Researcher: The target is 5-formyltetrahydrofolate cyclo-ligase from Pigmentiphaga aceris: MDHSKMEARIASGHSATGTGAAANAGSDDKGVADVGTAAALRPQLRAARTAMSEDQRAQANDRIADYLDDWAVQGLTRPMRKGSAQRVLAAFWPLGPEPDLRDWLMRQSADPELMLALPVVVERDAPLVFKRWWPGAPMRDGAYGIAEPDHDQIVTPDVMLLPALGFTAQADRIGYGGGYYDRTLAGFDVAGRKVQTIAVAYACGLLAEGTHVPAPHDRRVDAVLSETGWTPKMPV

The starting design is a 77-residue minibinder: MSALEELKEYIDKVENEELKKEAKKRYDKIKKDGLDSITLEEIREVFLLFKKIAGIDLTNEQRFRLIDILQELFPIR

Predicted starting complex, target first:
């Protein structure tokens, strides 16, 4: 019985070594067929990102912020949702070696047409809640020490910046496997809420063509932004 | 090597005996009870303990790797 043949079929160059702990299977069922290849790719993607030097990371963060500045001027000209005085923009604080958008988000707090928000994990394996953020907002250390708003002002994003560990030229996103953003977006779909999605990643997370097979229910984001630019293009 | 095995290796290398003892206690609970039984608050406590350990003894690269290990055990993104 040959697990190495199955892994060799997934993509060029992948070895027979498995990904992480057995817990990465996540479910007790049928799941290897048709579930996509994200779990097998995560160890290499994490290693590539951790290998970035602090200088490379700082330069990449600066370039990402420059692209976001351009997007904010050009891409946020869409009409606001009916009845809304502000567009709700959700971002994220970096976990470990994730892209750091904090300086950029601080600058966006001066825009009176934007309401800013950050994600809060309120229960394991549940959709994220988004709470309003502003400079000086009450904050607490959440899971993994990520600062999160410590108040009751829950909002629903119109635009969501979300982290990605890996991505494809087709704007498929590979996250960390917790499914929090996927559950959150599914909930918005059920509620009929349209949310523009922009994944933010480093260029080392770009997967070669044919490397990744998304699971049947995976959703592409509207665009992926890295220090090399937009994939497929700047969203409007 | 599994993320749990790699975490044990990190714990074994901790020089501060008090922090090492606390880390082993948390590791043993995860091993005994399983990853899925660990509450969100317990995950927060585990992470803050290892962040404290990393801040004392580890380089930034080692700290990022530890965060990746913990994220693999308890993915919250």
């Amino acid at each position: 019985m040959d697990h190495s043949k199955m892994e060799a079929r997934i993509a060029s160059g992948h070895s027979a070594t498995g990904t992480g702990a057995a817990a990465n299977a996540g479910s007790d069922d049928k799941g290897v067929a048709d579930v996509g290849t994200a779990a097998a790719l995560r160890p290499q993607l994490r290693a590539a990102r951790t290998a970035m030097s602090e200088d490379q990371r700082a330069q990449a963060n600066d370039r990402i912020a420059d692209y976001l500045d351009d997007w904010a001027v050009q891409g946020l000209t869409r009409p606001m949702r009916k009845g809304s005085a502000q567009r709700v923009l959700a971002a994220f604080w970096p976990l470990g070696p994730e892209p750091d958008l904090r300086d950029w988000l601080m600058r966006q707090s001066a825009d009176p047409e934007l309401m800013l928000a950050l994600p809060v994990v309120v229960e394991r394996d549940a959709p994220l809640v988004f709470k309003r953020w502003w400079p000086g907002a009450p904050m607490r250390d959440g899971a993994y020490g990520i600062a999160e708003p410590d108040h009751d002002q829950i909002v629903t994003p119109d635009v969501m910046l979300l982290p990605a560990l890996g991505f494809t030229a087709q704007a498929d996103r590979i996250g960390y496997g917790g499914g929090y953003y996927d559950r959150t977006l599914a909930g918005f779909d059920v509620a009929g809420r349209k949310v523009q999605t922009i994944a933010v990643a480093y260029a080392c997370g770009l997967l070669a063509e044919g490397t990744h097979v998304p699971a049947p229910h995976d959703r592409r984001v509207d665009a992926v932004l890295s220090e090399t630019g937009w994939t497929p293009k700047m969203p409007v | 090597m599994s993320a749990l095995e790699e975490l044990k290796e990190y714990i074994d290398k901790v020089e501060n005996e008090e922090l090492k003892k606390e880390a082993k206690k948390r590791y043993d609970k995860i091993k005994k009870d399983g990853l899925d039984s660990i509450t969100l608050e317990e995950i927060r406590e585990v992470f803050l303990l290892f962040k404290k350990i990393a801040g004392i003894d580890l380089t930034n690269e080692q700290r990022f790797r530890l965060i990746d290990i913990l994220q693999e055990l308890f993915p919250i993104r």

How does it sit?

Modeller: Binder helix 3 lies against target Val121 to Arg124 and Arg140 to Tyr144. Helix 4 runs past target Arg46, Thr50 and Leu95 to Pro97, and the tail reaches target Glu98 and Tyr176. All structures and outcomes here are computed, not measured.

Researcher: Does R44H+Q71K leave the target bound more firmly?

Modeller: No, far less firmly, by prediction. Originally, binder Arg44 hydrogen-bonds to the backbone of target Asp141, and binder Gln71 rests on target Leu95 and Tyr176. The variant has no reliable placement, so neither change can be singled out.

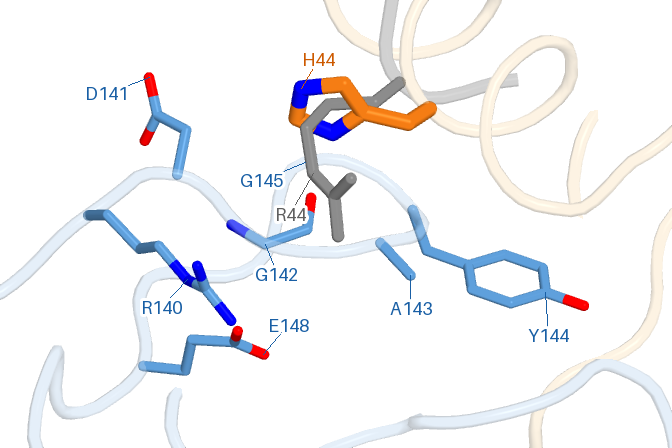
R44H near target Arg140 to Gly145, with the old side chain gray, the new one orange and target residues blue. The close-ups each come from a single predicted structure, whose polar contacts are dashed; some don't hold up in repeat predictions, and the text doesn't count them.

Researcher: Suppose L35F+F47L were present. Would this be a poorer binder?

Modeller: Yes, a much poorer one is predicted, again without a dependable pose. In the starting design, binder Leu35 bonds through its backbone to target Arg124, and binder Phe47 packs against target Tyr144. Losing that aromatic pairing may matter.

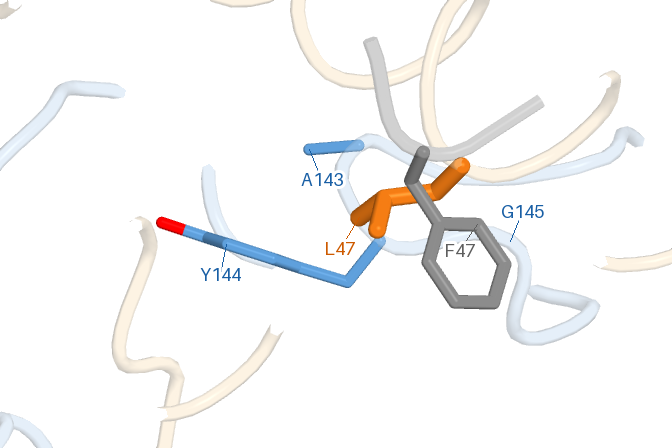
F47L beside target Ala143, Tyr144 and Gly145.

Researcher: Would L35F+I67D compromise the hold?

Modeller: Yes, the model weakens it. Binder Phe35 keeps the backbone bond. Binder Ile67 covers target Leu95 and Gly96, whereas Asp67 only grazes Gly96. A carboxylate probably suits this nonpolar patch poorly.

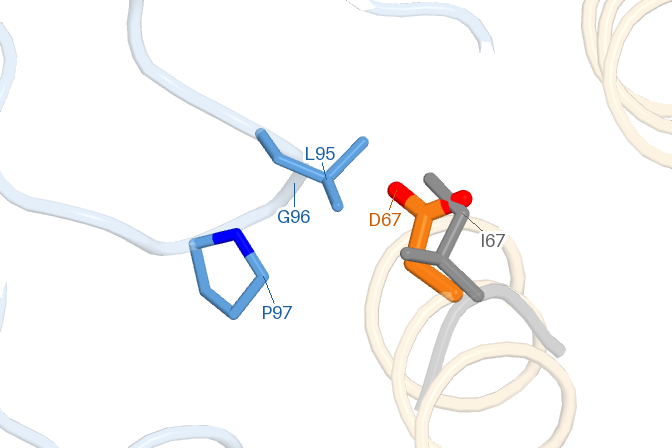
I67D beside target Leu95, Gly96 and Pro97.

Researcher: Is binding preserved with I43V+R77Y?

Modeller: Essentially preserved, in the prediction. Binder Val43 keeps target Tyr144 but loses Arg124. Binder Tyr77 gives up arginine's bonds to target Glu98 and the Trp93 backbone, adding packing on Leu128, Ile146 and Tyr181, which may compensate. The starting design remains the current lead.

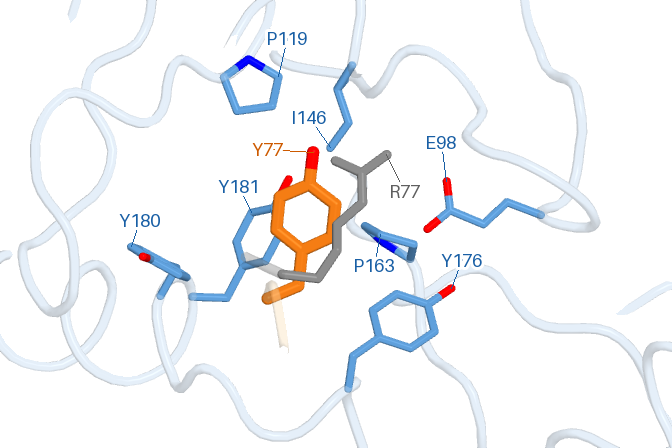
R77Y among target Glu98, Ile146, Pro163, Tyr176 and Tyr181.

Researcher: What's the effect of L40D+I67W?

Modeller: Negative, as modelled. Binder Asp40 forms a salt bridge with target Arg124 but abandons leucine's packing on Val121, Val122 and Ala143. Binder Trp67 retains isoleucine's contacts and adds target Pro97. The lost nonpolar cover is a plausible cause, though tryptophan's bulk could contribute.

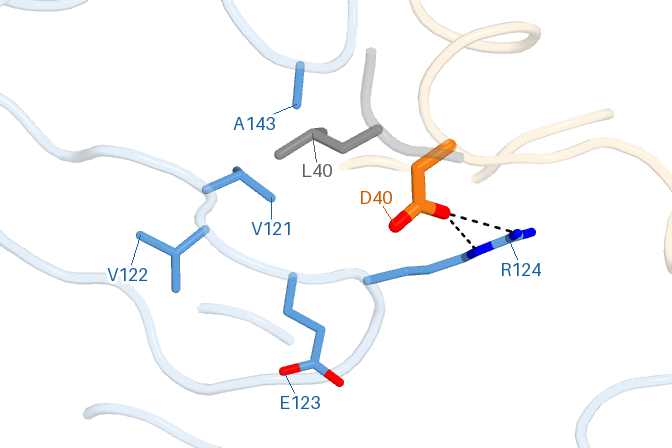
L40D near target Val121 to Arg124 and Ala143.

Researcher: After P75L, does binding go down?

Modeller: Yes, predicted binding falls. Binder Pro75 nestles against target Tyr176, Gly177 and Gly178, while Leu75 makes only a backbone hydrogen bond with Gly178. Proline's rigid ring probably shapes the tail to fit this loop.

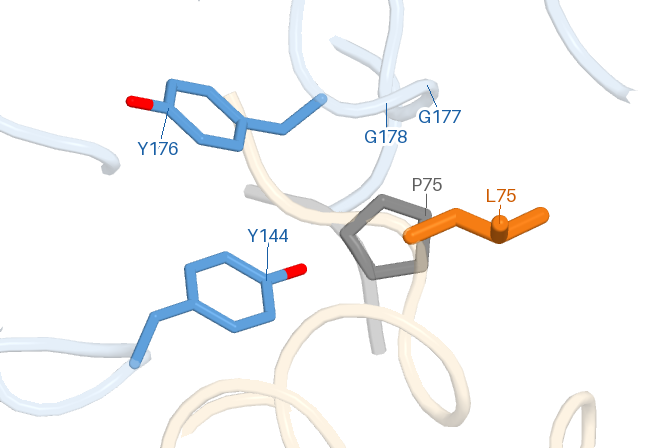
P75L beside target Tyr144 and Tyr176 to Gly178.

Researcher: Does L40M+I67L bind more firmly than the current lead?

Modeller: No, about as firmly in the model. Binder Met40 keeps target Val121 and Ala143, exchanging Val122 for Glu123 and Arg124. Binder Leu67 keeps target Leu95 but loses Gly96. Both remain hydrophobic, which may explain the tolerance.

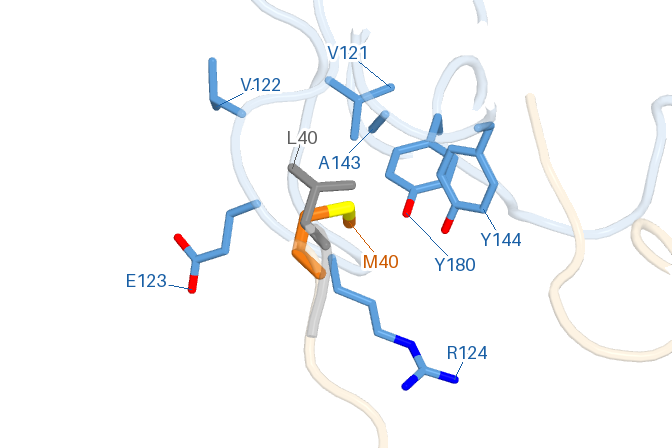
L40M near target Val121 to Arg124 and Ala143.

Researcher: Would K51R+R77E make it a poorer binder?

Modeller: No, it is predicted to be about as good. Binder Lys51 only brushes target Gly145, whereas Arg51 bonds to its backbone and pairs with Asp141. Binder Glu77 loses target Glu98 but finds Arg173 and the backbone of Gly179 to Tyr181, although Asp182 brings like charge nearby. Alternative partners seem to accommodate the charge reversal. Neither change is kept.

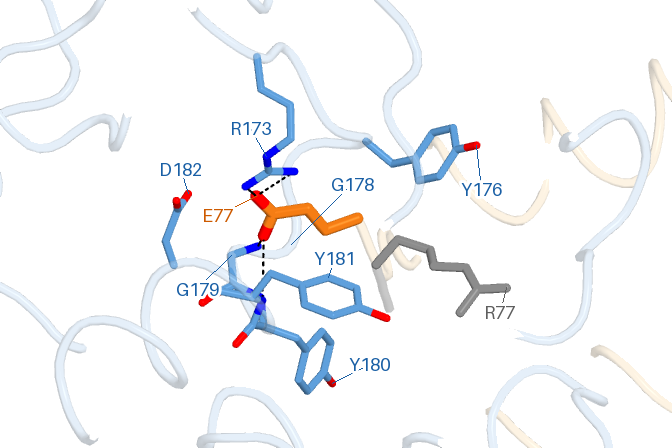
R77E near target Arg173 and Gly178 to Asp182.

Researcher: Would R63K+D68G loosen the hold?

Modeller: Unlikely; the modelled hold tightens, making this the current lead. Binder position 63 has no stable contact either way. Binder Gly68 sheds aspartate's salt bridge to target Arg49 and hydrogen bond to Thr50, and scarcely reaches Arg46. The binder shifts, its Gln71 bonding to target Arg46 and its Ile76 to the target Gly178 backbone. That reseating may outweigh the losses.

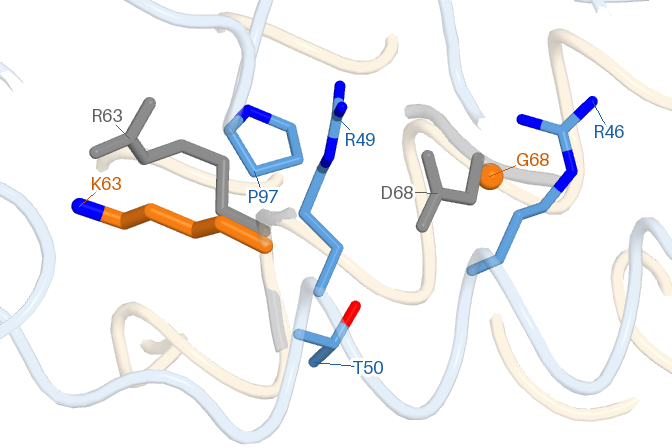
D68G and R63K with target Arg46, Arg49, Thr50 and Pro97.

Researcher: Is binding preserved with E61D+E72P?

Modeller: No, the prediction drops sharply. Binder position 61 loses a faint contact with target Thr50. Binder Pro72 replaces a salt bridge to target Arg46 with packing, the pose moves, and binder Arg77 loses backbone bonds to target Tyr180 and Tyr181. Proline lacks a backbone NH and may distort helix 4.

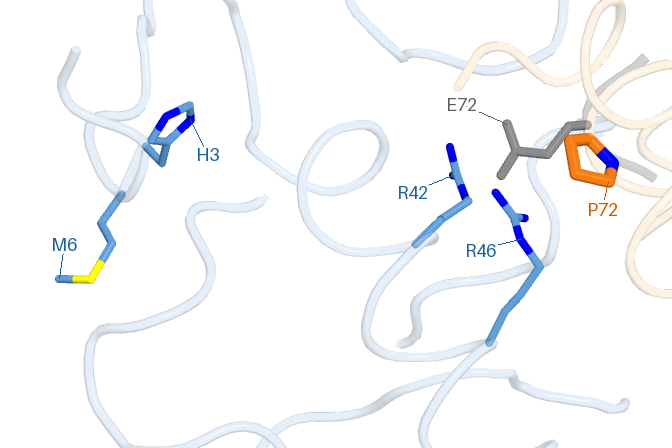
E72P near target Arg42 and Arg46.

Researcher: What does K31E+G68N do?

Modeller: Positive, by prediction, and both changes enter the current lead. Binder position 31 makes no lasting target contact before or after. Unlike glycine, binder Asn68 packs on target Arg46 and hydrogen-bonds to Thr50, though binder Gln71 loses its Arg46 bond. The neutral amide plausibly helps, but is not tested alone.

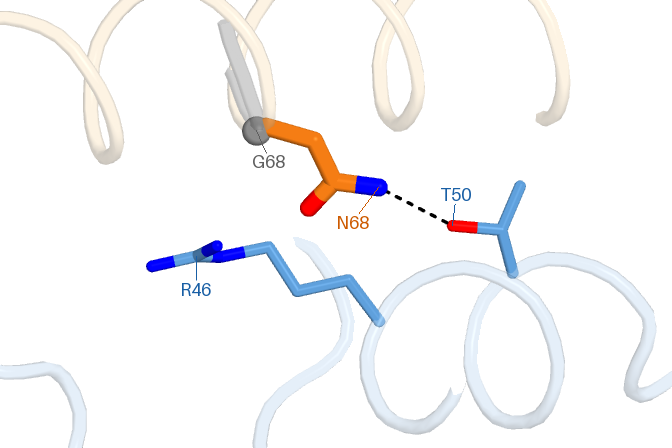
G68N beside target Arg46 and Thr50.

Researcher: Does binding go down after Q71T?

Modeller: No, computed binding goes up, and this becomes the current lead. Binder Gln71 by now only skims target Arg46, Leu95 and Tyr176, whereas Thr71 hydrogen-bonds to Arg46. The shorter side chain probably holds its hydroxyl at a suitable distance.

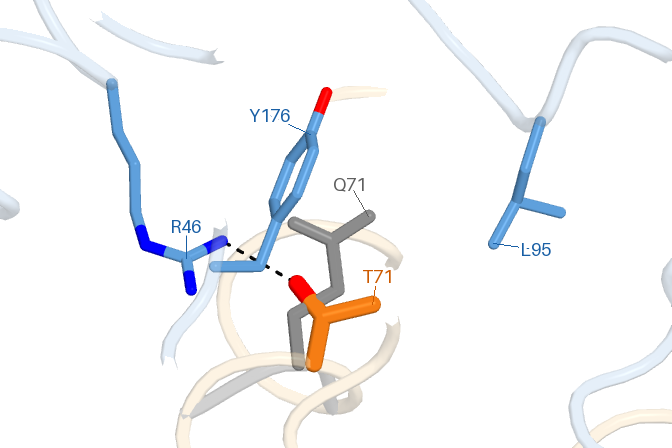
Q71T with target Arg46, Leu95 and Tyr176.

Researcher: Does F64N leave the target bound more firmly?

Modeller: No, about equally firmly, as predicted. Binder Phe64 lies on target Arg57, Gly96 and Pro97. Asn64 keeps only Pro97, and binder Asn60 loses its bond to target Glu54. The contacts don't explain why this costs so little. Phe64 stays.

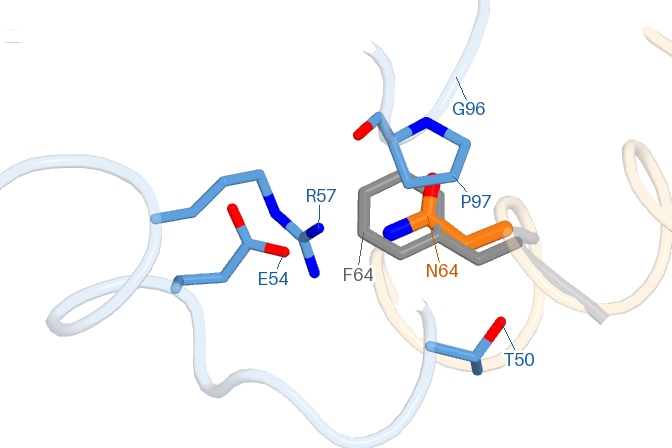
F64N near target Glu54, Arg57, Gly96 and Pro97.

Researcher: Suppose E61D+E72D were present. A poorer binder?

Modeller: No, the model finds it about as good, and the current lead stands. With either acid, binder positions 61 and 72 only graze target Thr50 and Arg46, respectively. This points toward proline as the trouble in E61D+E72P, although that pair sits on an earlier lead.

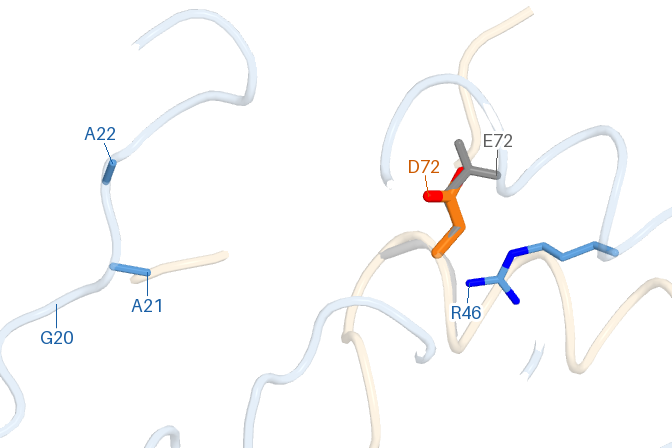
E72D near target Arg46.

Researcher: Would E61T+R77Q compromise the hold?

Modeller: Yes, severely, in the prediction. Binder position 61 stays marginal at target Thr50. Binder Gln77 reduces the salt bridge with target Glu98 to a hydrogen bond, loses Phe92 and Trp93, and moves its backbone bonds from Tyr180 and Tyr181 to Gly177 through Gly179. The rearranged tail is the likelier cause, but charge alone is a weak explanation, since tyrosine and glutamate are tolerated in earlier pairs.

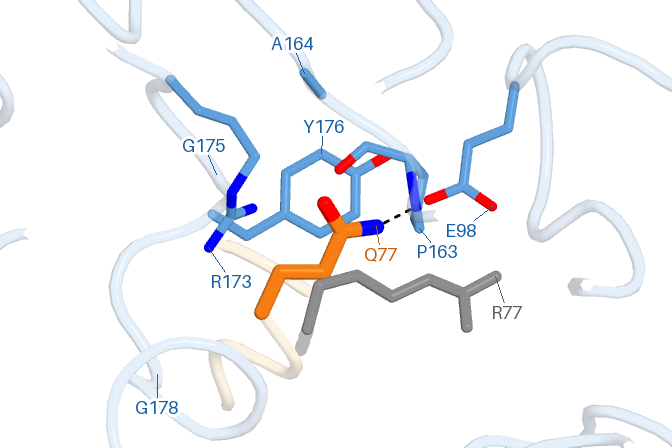
R77Q near target Glu98, Pro163, Gly175, Tyr176 and Gly178.

Researcher: Which design is best overall?

Modeller: The one carrying K31E+R63K+D68N+Q71T, predicted to bind far better than the start: MSALEELKEYIDKVENEELKKEAKKRYDKIEKDGLDSITLEEIREVFLLFKKIAGIDLTNEQKFRLINILTELFPIR

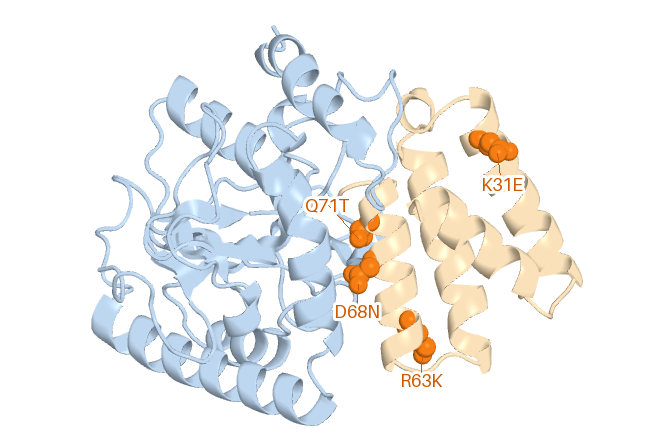
The final complex, with the target pale blue, the binder pale orange and side chains differing from the start as orange spheres.

Researcher: What does this target want from a binder?

Modeller: The predictions favor hydrophobic side chains at binder positions 40 and 67, covering target Val121 and Leu95, and retaining binder Arg44 against target Asp141 and binder Phe47 against target Tyr144. Facing target Arg46 and Thr50, they favor small, neutral hydrogen-bonding residues, Asn68 and Thr71. In the binder's tail, they favor Pro75 against the target's glycine-rich loop and Arg77 reaching target Glu98 and Tyr181. Binder position 64 looks more forgiving.

They disfavor leucine at binder position 75 and designs with aspartate at 40 or 67, proline at 72, or glutamine at 77. Only Q71T and P75L show a gain or loss from a single change, so the other preferences are inferences from pairs.